# Reviewing nanobody designs against a Haloferax TRAM domain protein

The target, a TRAM domain-containing protein from Haloferax: MSQIASKNSPDTFTIVNEVNDHGAATLRGDNGSTYHVTSYENSSFRDYLANHHAGDRVRMDIVRAGVRANVWRVSALYPGADE

The starting nanobody: QVQLQESGGGLVQAGGSLRLSCAASGSLSNDDVAGWYRQAPGKQREFVAISYGGDTGYAGSVKGRFTISRDNAKNTVYLQMNSLEPEDTAVYYCNVEQGSDEYWGQGTQVTVSA

The predicted pose of the binder on its target:
């Protein structure tokens, strides 16, 4: 009865391109998919992600931010697991 | 509407410790983002620590030396700063985000002498 567990479990991403001056970043999921992040639910989420470098891993929830593009918004962070 | 007041700053020798407090005028919950930032003279404000959903995270320059904590029953956020270095000298600001609302304190000065 854990069909919702993957939706409630944080995803882990590897940073491919670091947060740039416009707030955009490129992440790779453990499944190999690439995600382009362009927005953040809270400015502190951007600041936290921006304190990371390419190759670092972060746990967060992302949601599709655009209508049809591969464009995502960070909706939650799980900072204790990024080591 | 939340007002934040930092305290606990001061002058300390390198290698010393300080504990900052941030009292919030409203209720805090783990769904609220709490954090600490700092700004040294002539520099941009920089991220120090975040507390969200019961988890914590840190800027690389302070990891292992600083600990953010919170007591939601007291509506207070803390920053324990150990092994202080002169490079930690800055005004430290408390930040709370509740949904789309963002609140900042006025800051407390921390000065670390060699």
């Amino acid at each position: 009865m854990s069909q919702i567990a993957s939706k409630n479990s944080p995803d882990t991403f590897t940073i491919v391109n670091e947060v740039n001056d416009h707030g955009a970043a490129t992440l790779r999921g453990d499944n190999g998919s690439t995600y382009h992040v362009t927005s953040y639910e809270n400015s502190s989420f951007r600041d936290y992600l921006a304190n990371h470098h390419a190759g670092d891993r972060v746990r967060m929830d992302i949601v599709r931010a655009g209508v049809r593009a591969n464009v995502w918004r960070v909706s939650a962070l799980y900072p204790g697991a990024d080591e | 509407q939340v007002q934040l007041q930092e305290s606990g700053g001061g002058l300390v020798q390198a290698g010393g410790s300080l504990r900052l407090s941030c009292a919030a005028s409203g209720s805090l919950s783990n769904d609220d983002v709490a954090g600490w930032y700092r700004q040294a003279p002539g520099k941009q404000r920089e991220f120090v620590a975040i507390s969200y959903g019961g988890d914590t995270g840190y800027a690389g320059s302070v990891k292992g030396r600083f600990t953010i904590s919170r007591d939601n029953a007291k509506n207070t956020v803390y920053l324990q700063m150990n092994s202080l270095e002169p490079e930690d000298t800055a005004v430290y600001y408390c930040n709370v985000e509740q949904g789309s609302d963002e609140y900042w304190g006025q800051g407390t000065q921390v000065t670390v002498s060699a």

The site comprises a helical stretch of the target from Ser43 to Asn51, Glu41 and Asn42 just before it, and a strand and loop from Ser75 to Glu83. Numbering is sequential along each chain, with no antibody scheme. All structures are computed, and every statement about binding is a prediction from the modeled interface, not a measurement.

## Design 1: Tyr58 to Arg

In the binder's CDR2, Tyr58 only grazes target Tyr48 and Asn51. With Arg there, predicted binding is greatly improved, and this design becomes the current lead. The contacts do not explain the gain: Arg58 just brushes target Asn51, and binder Lys63 loses its salt bridge to target Glu83. Positive charge may suit this acidic site.

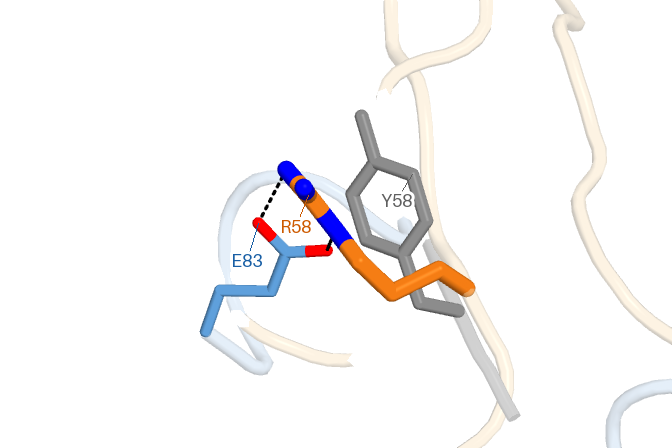
Tyr58 to Arg near target Glu83, with the old side chain gray, the new one orange and target residues blue. The close-ups each come from a single predicted structure, whose polar contacts are dashed; a bond that most other predictions lack is treated as absent in the text.

## Design 2: Gly57 to Val, Asn95 to Asp, Glu97 to Asp

Gly57 in CDR2 lightly touches target Tyr48 and Pro79. In CDR3, Asn95 hydrogen-bonds to target Ser44, while Glu97 rests on target Asn42 and bonds to the side chains and backbone of Ser43 and Ser44. The design comes out far behind in the prediction. It has no reliable pose, and no single change can be blamed.

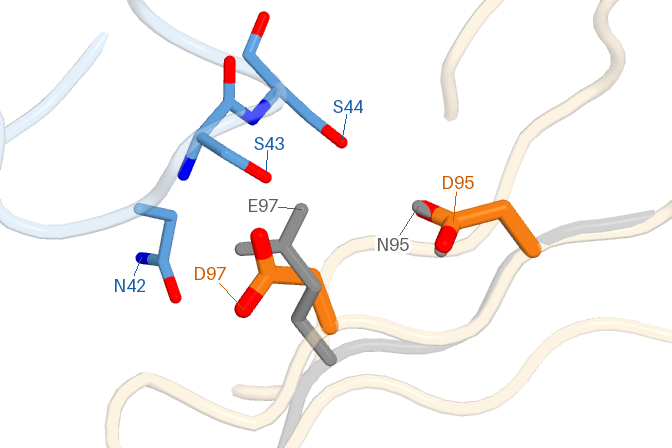
Glu97 to Asp and Asn95 to Asp, laid onto the earlier pose, with target Asn42, Ser43 and Ser44.

## Design 3: Glu97 to Asp

This change alone shortens the acid that holds target Asn42, Ser43 and Ser44. Predicted binding is sharply reduced. Asp97 keeps those partners and adds hydrogen bonds to Asn42, and binder Val33 gains contact with target Ser44. In the framework, however, Tyr37 loses its bond to target Ser44 and Phe47 leaves target Asp47. The shorter reach may shift the binder, at a cost in this background.

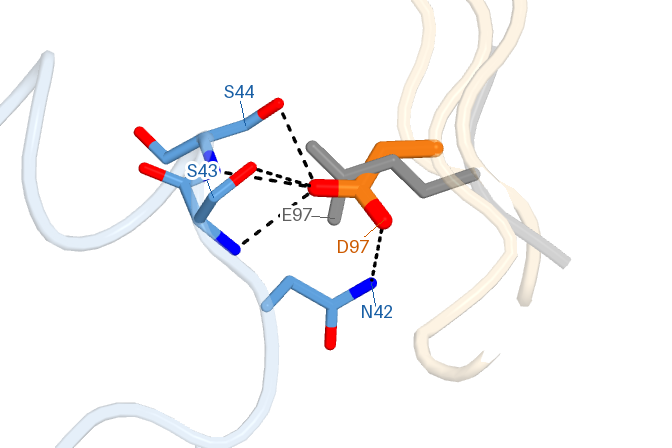
Glu97 to Asp beside target Asn42, Ser43 and Ser44.

## Design 4: Arg58 to Phe

The current lead's Arg58 has only a glancing contact with target Asn51. Phe comes out behind in the prediction. Its ring skims target Tyr48 and Asn51, much as Tyr did, so the lost charge is a plausible cause.

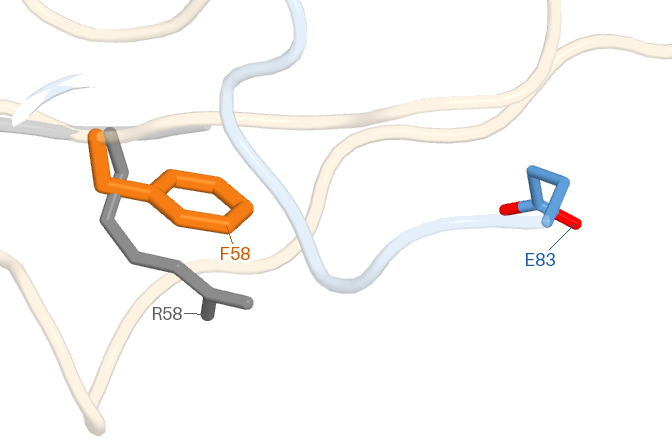
Arg58 to Phe, shown with target Glu83.

## Design 5: Ile50 to Leu

Ile50 in CDR2 lies against target Ser44 and Tyr48. Predicted binding is essentially unchanged, and the current lead stays. Leu meets the same residues, as might be expected of an equally large hydrophobic side chain.

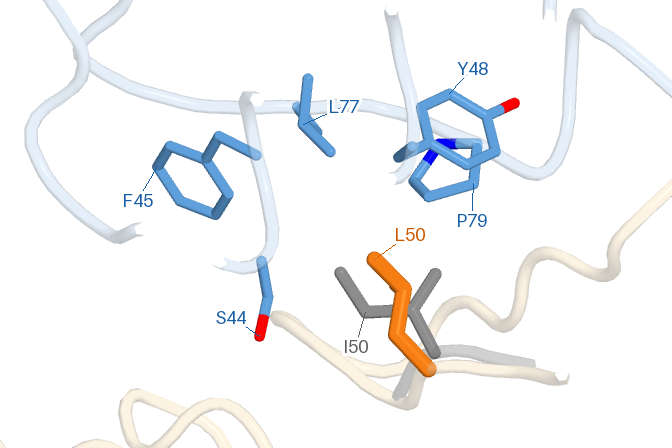
Ile50 to Leu among target Ser44, Phe45, Tyr48, Leu77 and Pro79.

## Design 6: Arg58 to Tyr, Glu97 to Asp, Glu102 to Gly

Arg58 brushes target Asn51, Glu97 grips target Asn42 through Ser44, and CDR3's Glu102 hydrogen-bonds to target Ser43. Together the changes reduce predicted binding. Tyr58 stays marginal, Asp97 still binds both serines, and Gly102 makes no lasting contact. The framework losses of design 3 recur, and binder Gly60 loses its backbone bond to target Asn51. Any of these could contribute.

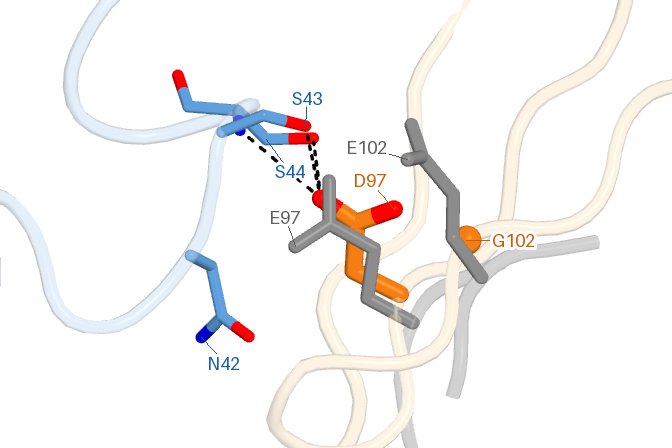
Glu97 to Asp and Glu102 to Gly, with target Asn42, Ser43 and Ser44.

## Design 7: Ala59 to Asn

Ala59 in CDR2 scarcely reaches target Asn51. The Asn design falls behind in the prediction. Yet Asn59 settles against target Asn51, and binder Arg58 gains a backbone hydrogen bond with target Glu83, so the contacts leave the loss unexplained.

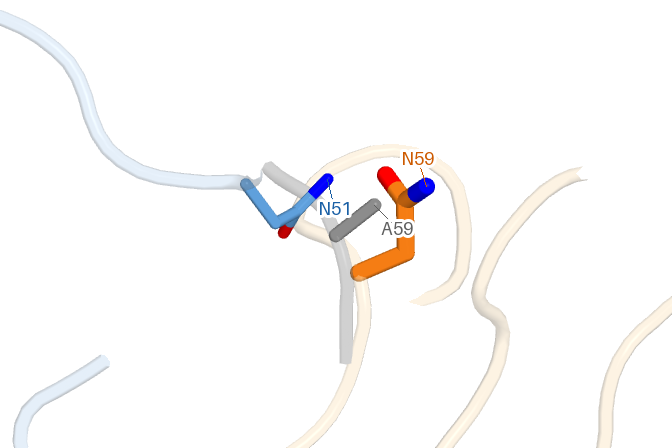
Ala59 to Asn next to target Asn51.

## Design 8: Thr56 to Ser

Thr56 in CDR2 forms a backbone-to-backbone hydrogen bond with target Gly80. The prediction is about level, and Ser is not carried forward. The bond survives, presumably because it does not need Thr's methyl group.

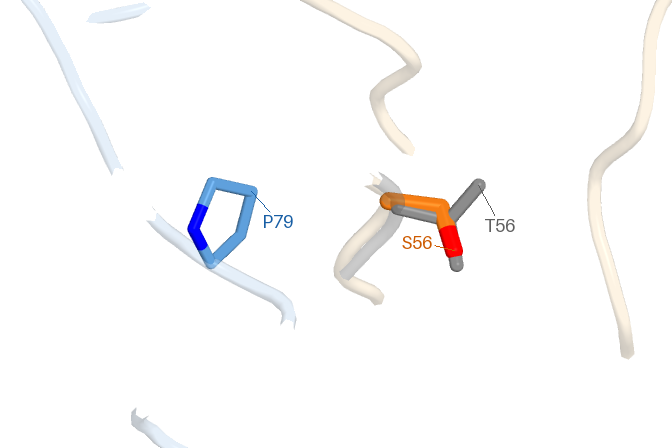
Thr56 to Ser near target Pro79.

## Design 9: Asn95 to Ser

Asn95 hydrogen-bonds to target Ser44. Ser leaves predicted binding about where it was, so the current lead stands. The shorter residue makes no steady target contact, suggesting that this bond contributes little.

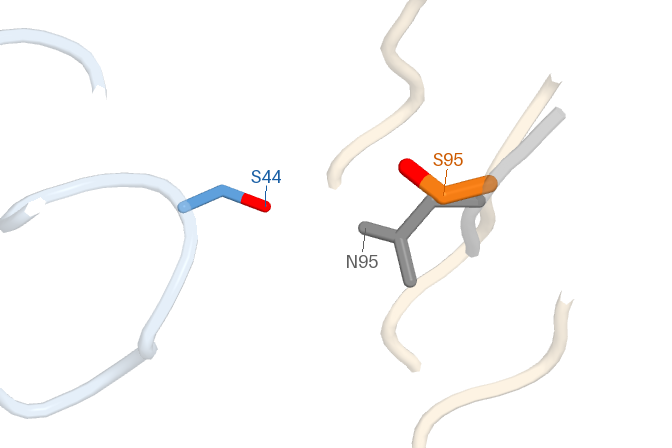
Asn95 to Ser, shown with target Ser44.

## Design 10: Ile50 to Phe, Asp55 to Val, Thr56 to Val

Within CDR2, Ile50 contacts target Ser44 and Tyr48, Asp55 lies on target Pro79 and Gly80, and Thr56 bonds to that glycine's backbone. Predicted binding drops steeply, and no dependable pose emerges. Phe may crowd the helix, or the valines may unsettle the loop, but the effects cannot be separated.

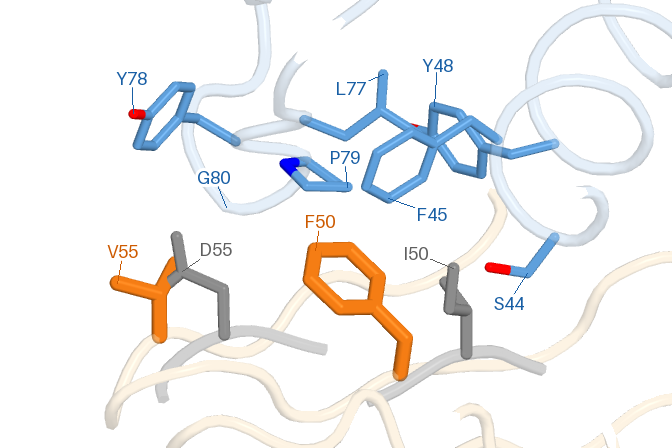
Ile50 to Phe and Asp55 to Val, with target Ser44, Phe45, Tyr48 and Leu77 through Gly80.

## Design 11: Val33 to Ile, Asp55 to Val, Gly57 to Asp

Val33 in CDR1 sits against target Asn42 and Phe45, Asp55 meets target Pro79 and Gly80, and Gly57 grazes target Tyr48 and Pro79. This combination lands far behind in the prediction, with its placement uncertain. It shares Val55 with design 10, which raises suspicion without isolating a cause.

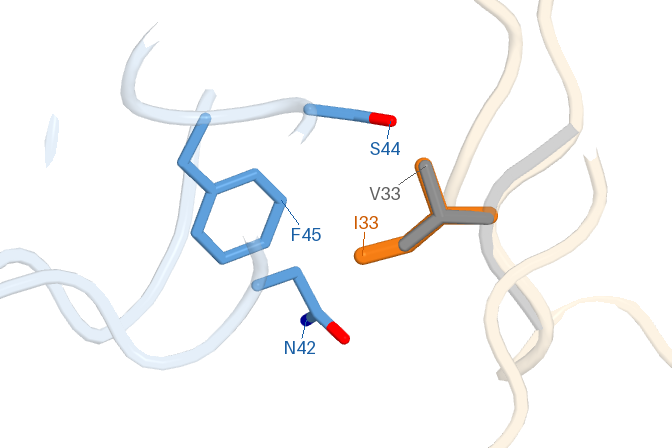
Val33 to Ile, laid onto the earlier pose, with target Asn42, Ser44 and Phe45.

## Design 12: Tyr52 to Met, Ala59 to Asn, Glu97 to Leu

Tyr52 in CDR2 covers target Phe45, Ala76 and Leu77, Ala59 skims target Asn51, and Glu97 binds target Asn42 through Ser44. Predicted binding is greatly reduced, and the model finds no convincing pose. Leu cannot make Glu's side-chain hydrogen bonds, Met lacks Tyr's flat ring, and Asn59 is already unfavorable alone, so all are suspects.

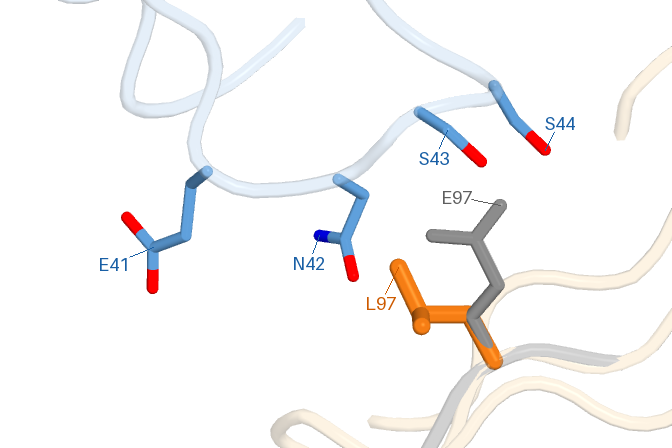
Glu97 to Leu, laid onto the earlier pose, with target Glu41 through Ser44.

## Design 13: Ala34 to Val, Arg58 to Tyr, Glu97 to Gln

Ala34 in CDR1 has no regular target contact, Arg58 brushes target Asn51, and Glu97 bonds to target Ser43 and Ser44. The design comes out behind in the prediction. Val34 stays off the target, Tyr58 grazes target Tyr48 and Asn51, and binder Val33 leaves target Asn42. Gln97 keeps both serines but loses the bond to Ser44's backbone. A neutral amide may hold less well, though giving up Arg58 could itself explain the drop.

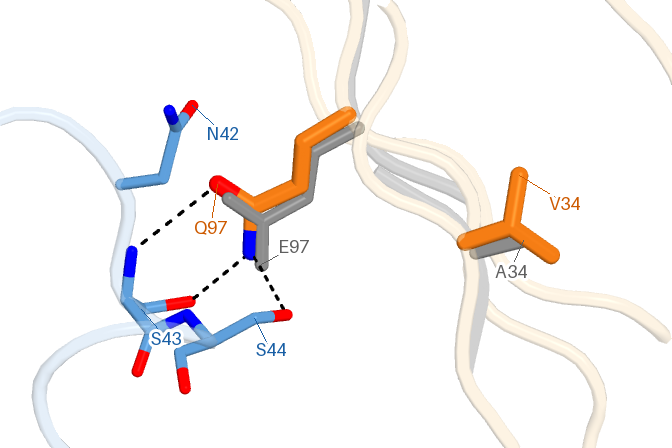
Glu97 to Gln and Ala34 to Val, with target Asn42, Ser43 and Ser44.

## Design 14: Tyr52 to Arg, Gly57 to Arg, Arg58 to Ser

Tyr52 rests on target Phe45, Ala76 and Leu77, while Gly57 lightly touches target Tyr48 and Pro79, and Arg58 target Asn51. Predicted binding is much reduced, with no trustworthy pose. Arg is probably a poor partner for that hydrophobic patch, although the other changes may share the blame.

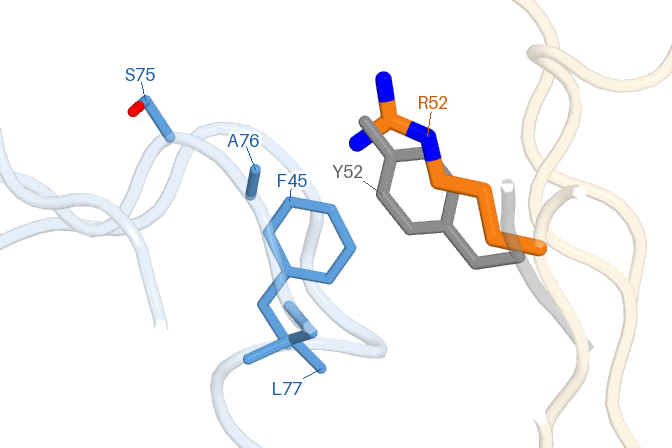
Tyr52 to Arg, laid onto the earlier pose, with target Phe45, Ser75, Ala76 and Leu77.

## Design 15: Gly53 to Arg, Arg58 to Phe, Glu97 to Asp

Gly53 in CDR2 makes no steady target contact, Arg58 brushes target Asn51, and Glu97 holds target Asn42 through Ser44. Predicted binding is improved, and all three changes enter the current lead.

Arg53 just reaches target Ala76, and Phe58 grazes target Asn51. Asp97 packs against target Asn42 and Ser44 and hydrogen-bonds to both and to Ser43. The framework losses of design 3 return, binder Ile50 leaves target Ser44, and binder Glu102 nears the like-charged target Asp47. Phe58 and Asp97 each lose alone, so context matters. Arg53 may replace the charge removed at 58, but no design isolates it.

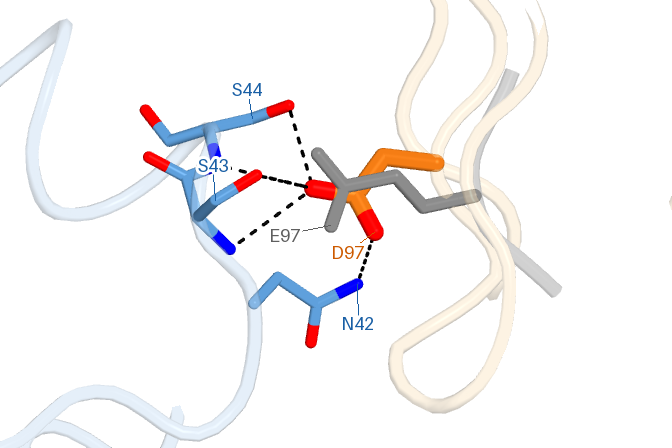
Glu97 to Asp with target Asn42, Ser43 and Ser44.

## Design 16: Ile50 to Leu

In the current lead, Ile50 contacts target Tyr48 and Pro79. Leu comes out ahead in the prediction and is kept. It packs only on target Tyr48. Binder Gly60 gains a backbone bond to target Asn51, Glu102 moves away from target Asp47, and Asn95 lets go of target Ser44. The same change is neutral in design 5, so Leu probably helps by letting this particular pose settle.

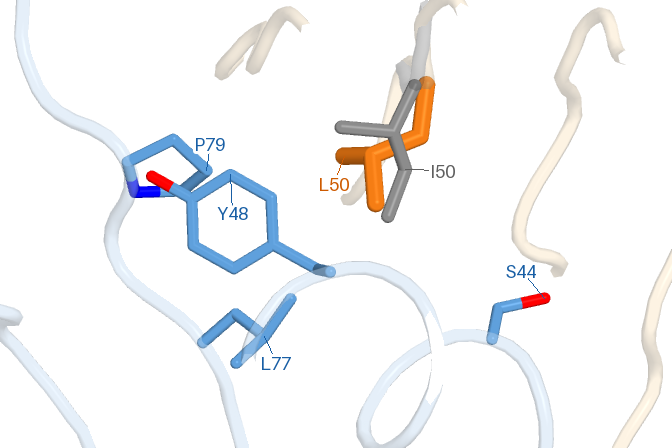
Ile50 to Leu among target Ser44, Tyr48, Leu77 and Pro79.

## What the predictions favor

Design 16 is the best overall, with a confidently modeled interface and predicted binding far above the start. It carries Ile50 to Leu, Gly53 to Arg, Tyr58 to Phe and Glu97 to Asp.

Its sequence: QVQLQESGGGLVQAGGSLRLSCAASGSLSNDDVAGWYRQAPGKQREFVALSYRGDTGFAGSVKGRFTISRDNAKNTVYLQMNSLEPEDTAVYYCNVDQGSDEYWGQGTQVTVSA

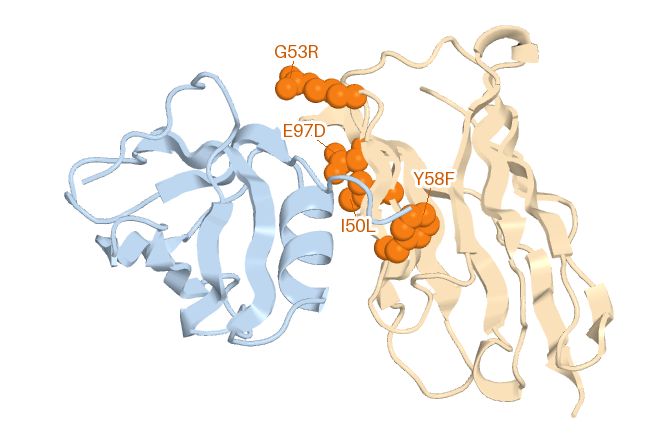
The final complex, with the target pale blue, the binder pale orange and side chains that differ from the start as orange spheres.

The predictions favor an acid at binder position 97 to hydrogen-bond with target Ser43 and Ser44, with Glu102 also engaging Ser43. Asp97 comes out ahead only alongside Arg53 and Phe58. They favor a medium aliphatic residue at 50 against target Tyr48, and keeping Tyr52 on target Phe45, Ala76 and Leu77. Binder Val33, Tyr37, Phe47 and Gly60 line the target helix, while Asp55 covers target Pro79. Every design that advances has Arg at 53 or 58, despite its scant contact. Ser is tolerated at 56 or 95.

The predictions disfavor Asn59, and removing Arg58 without compensation. Every design that replaces Tyr52, Asp55 or Gly57 lacks a reliable pose, though each also carries other changes. Extra contacts alone do not ensure better predicted binding, and a change is best judged again whenever its neighbors change.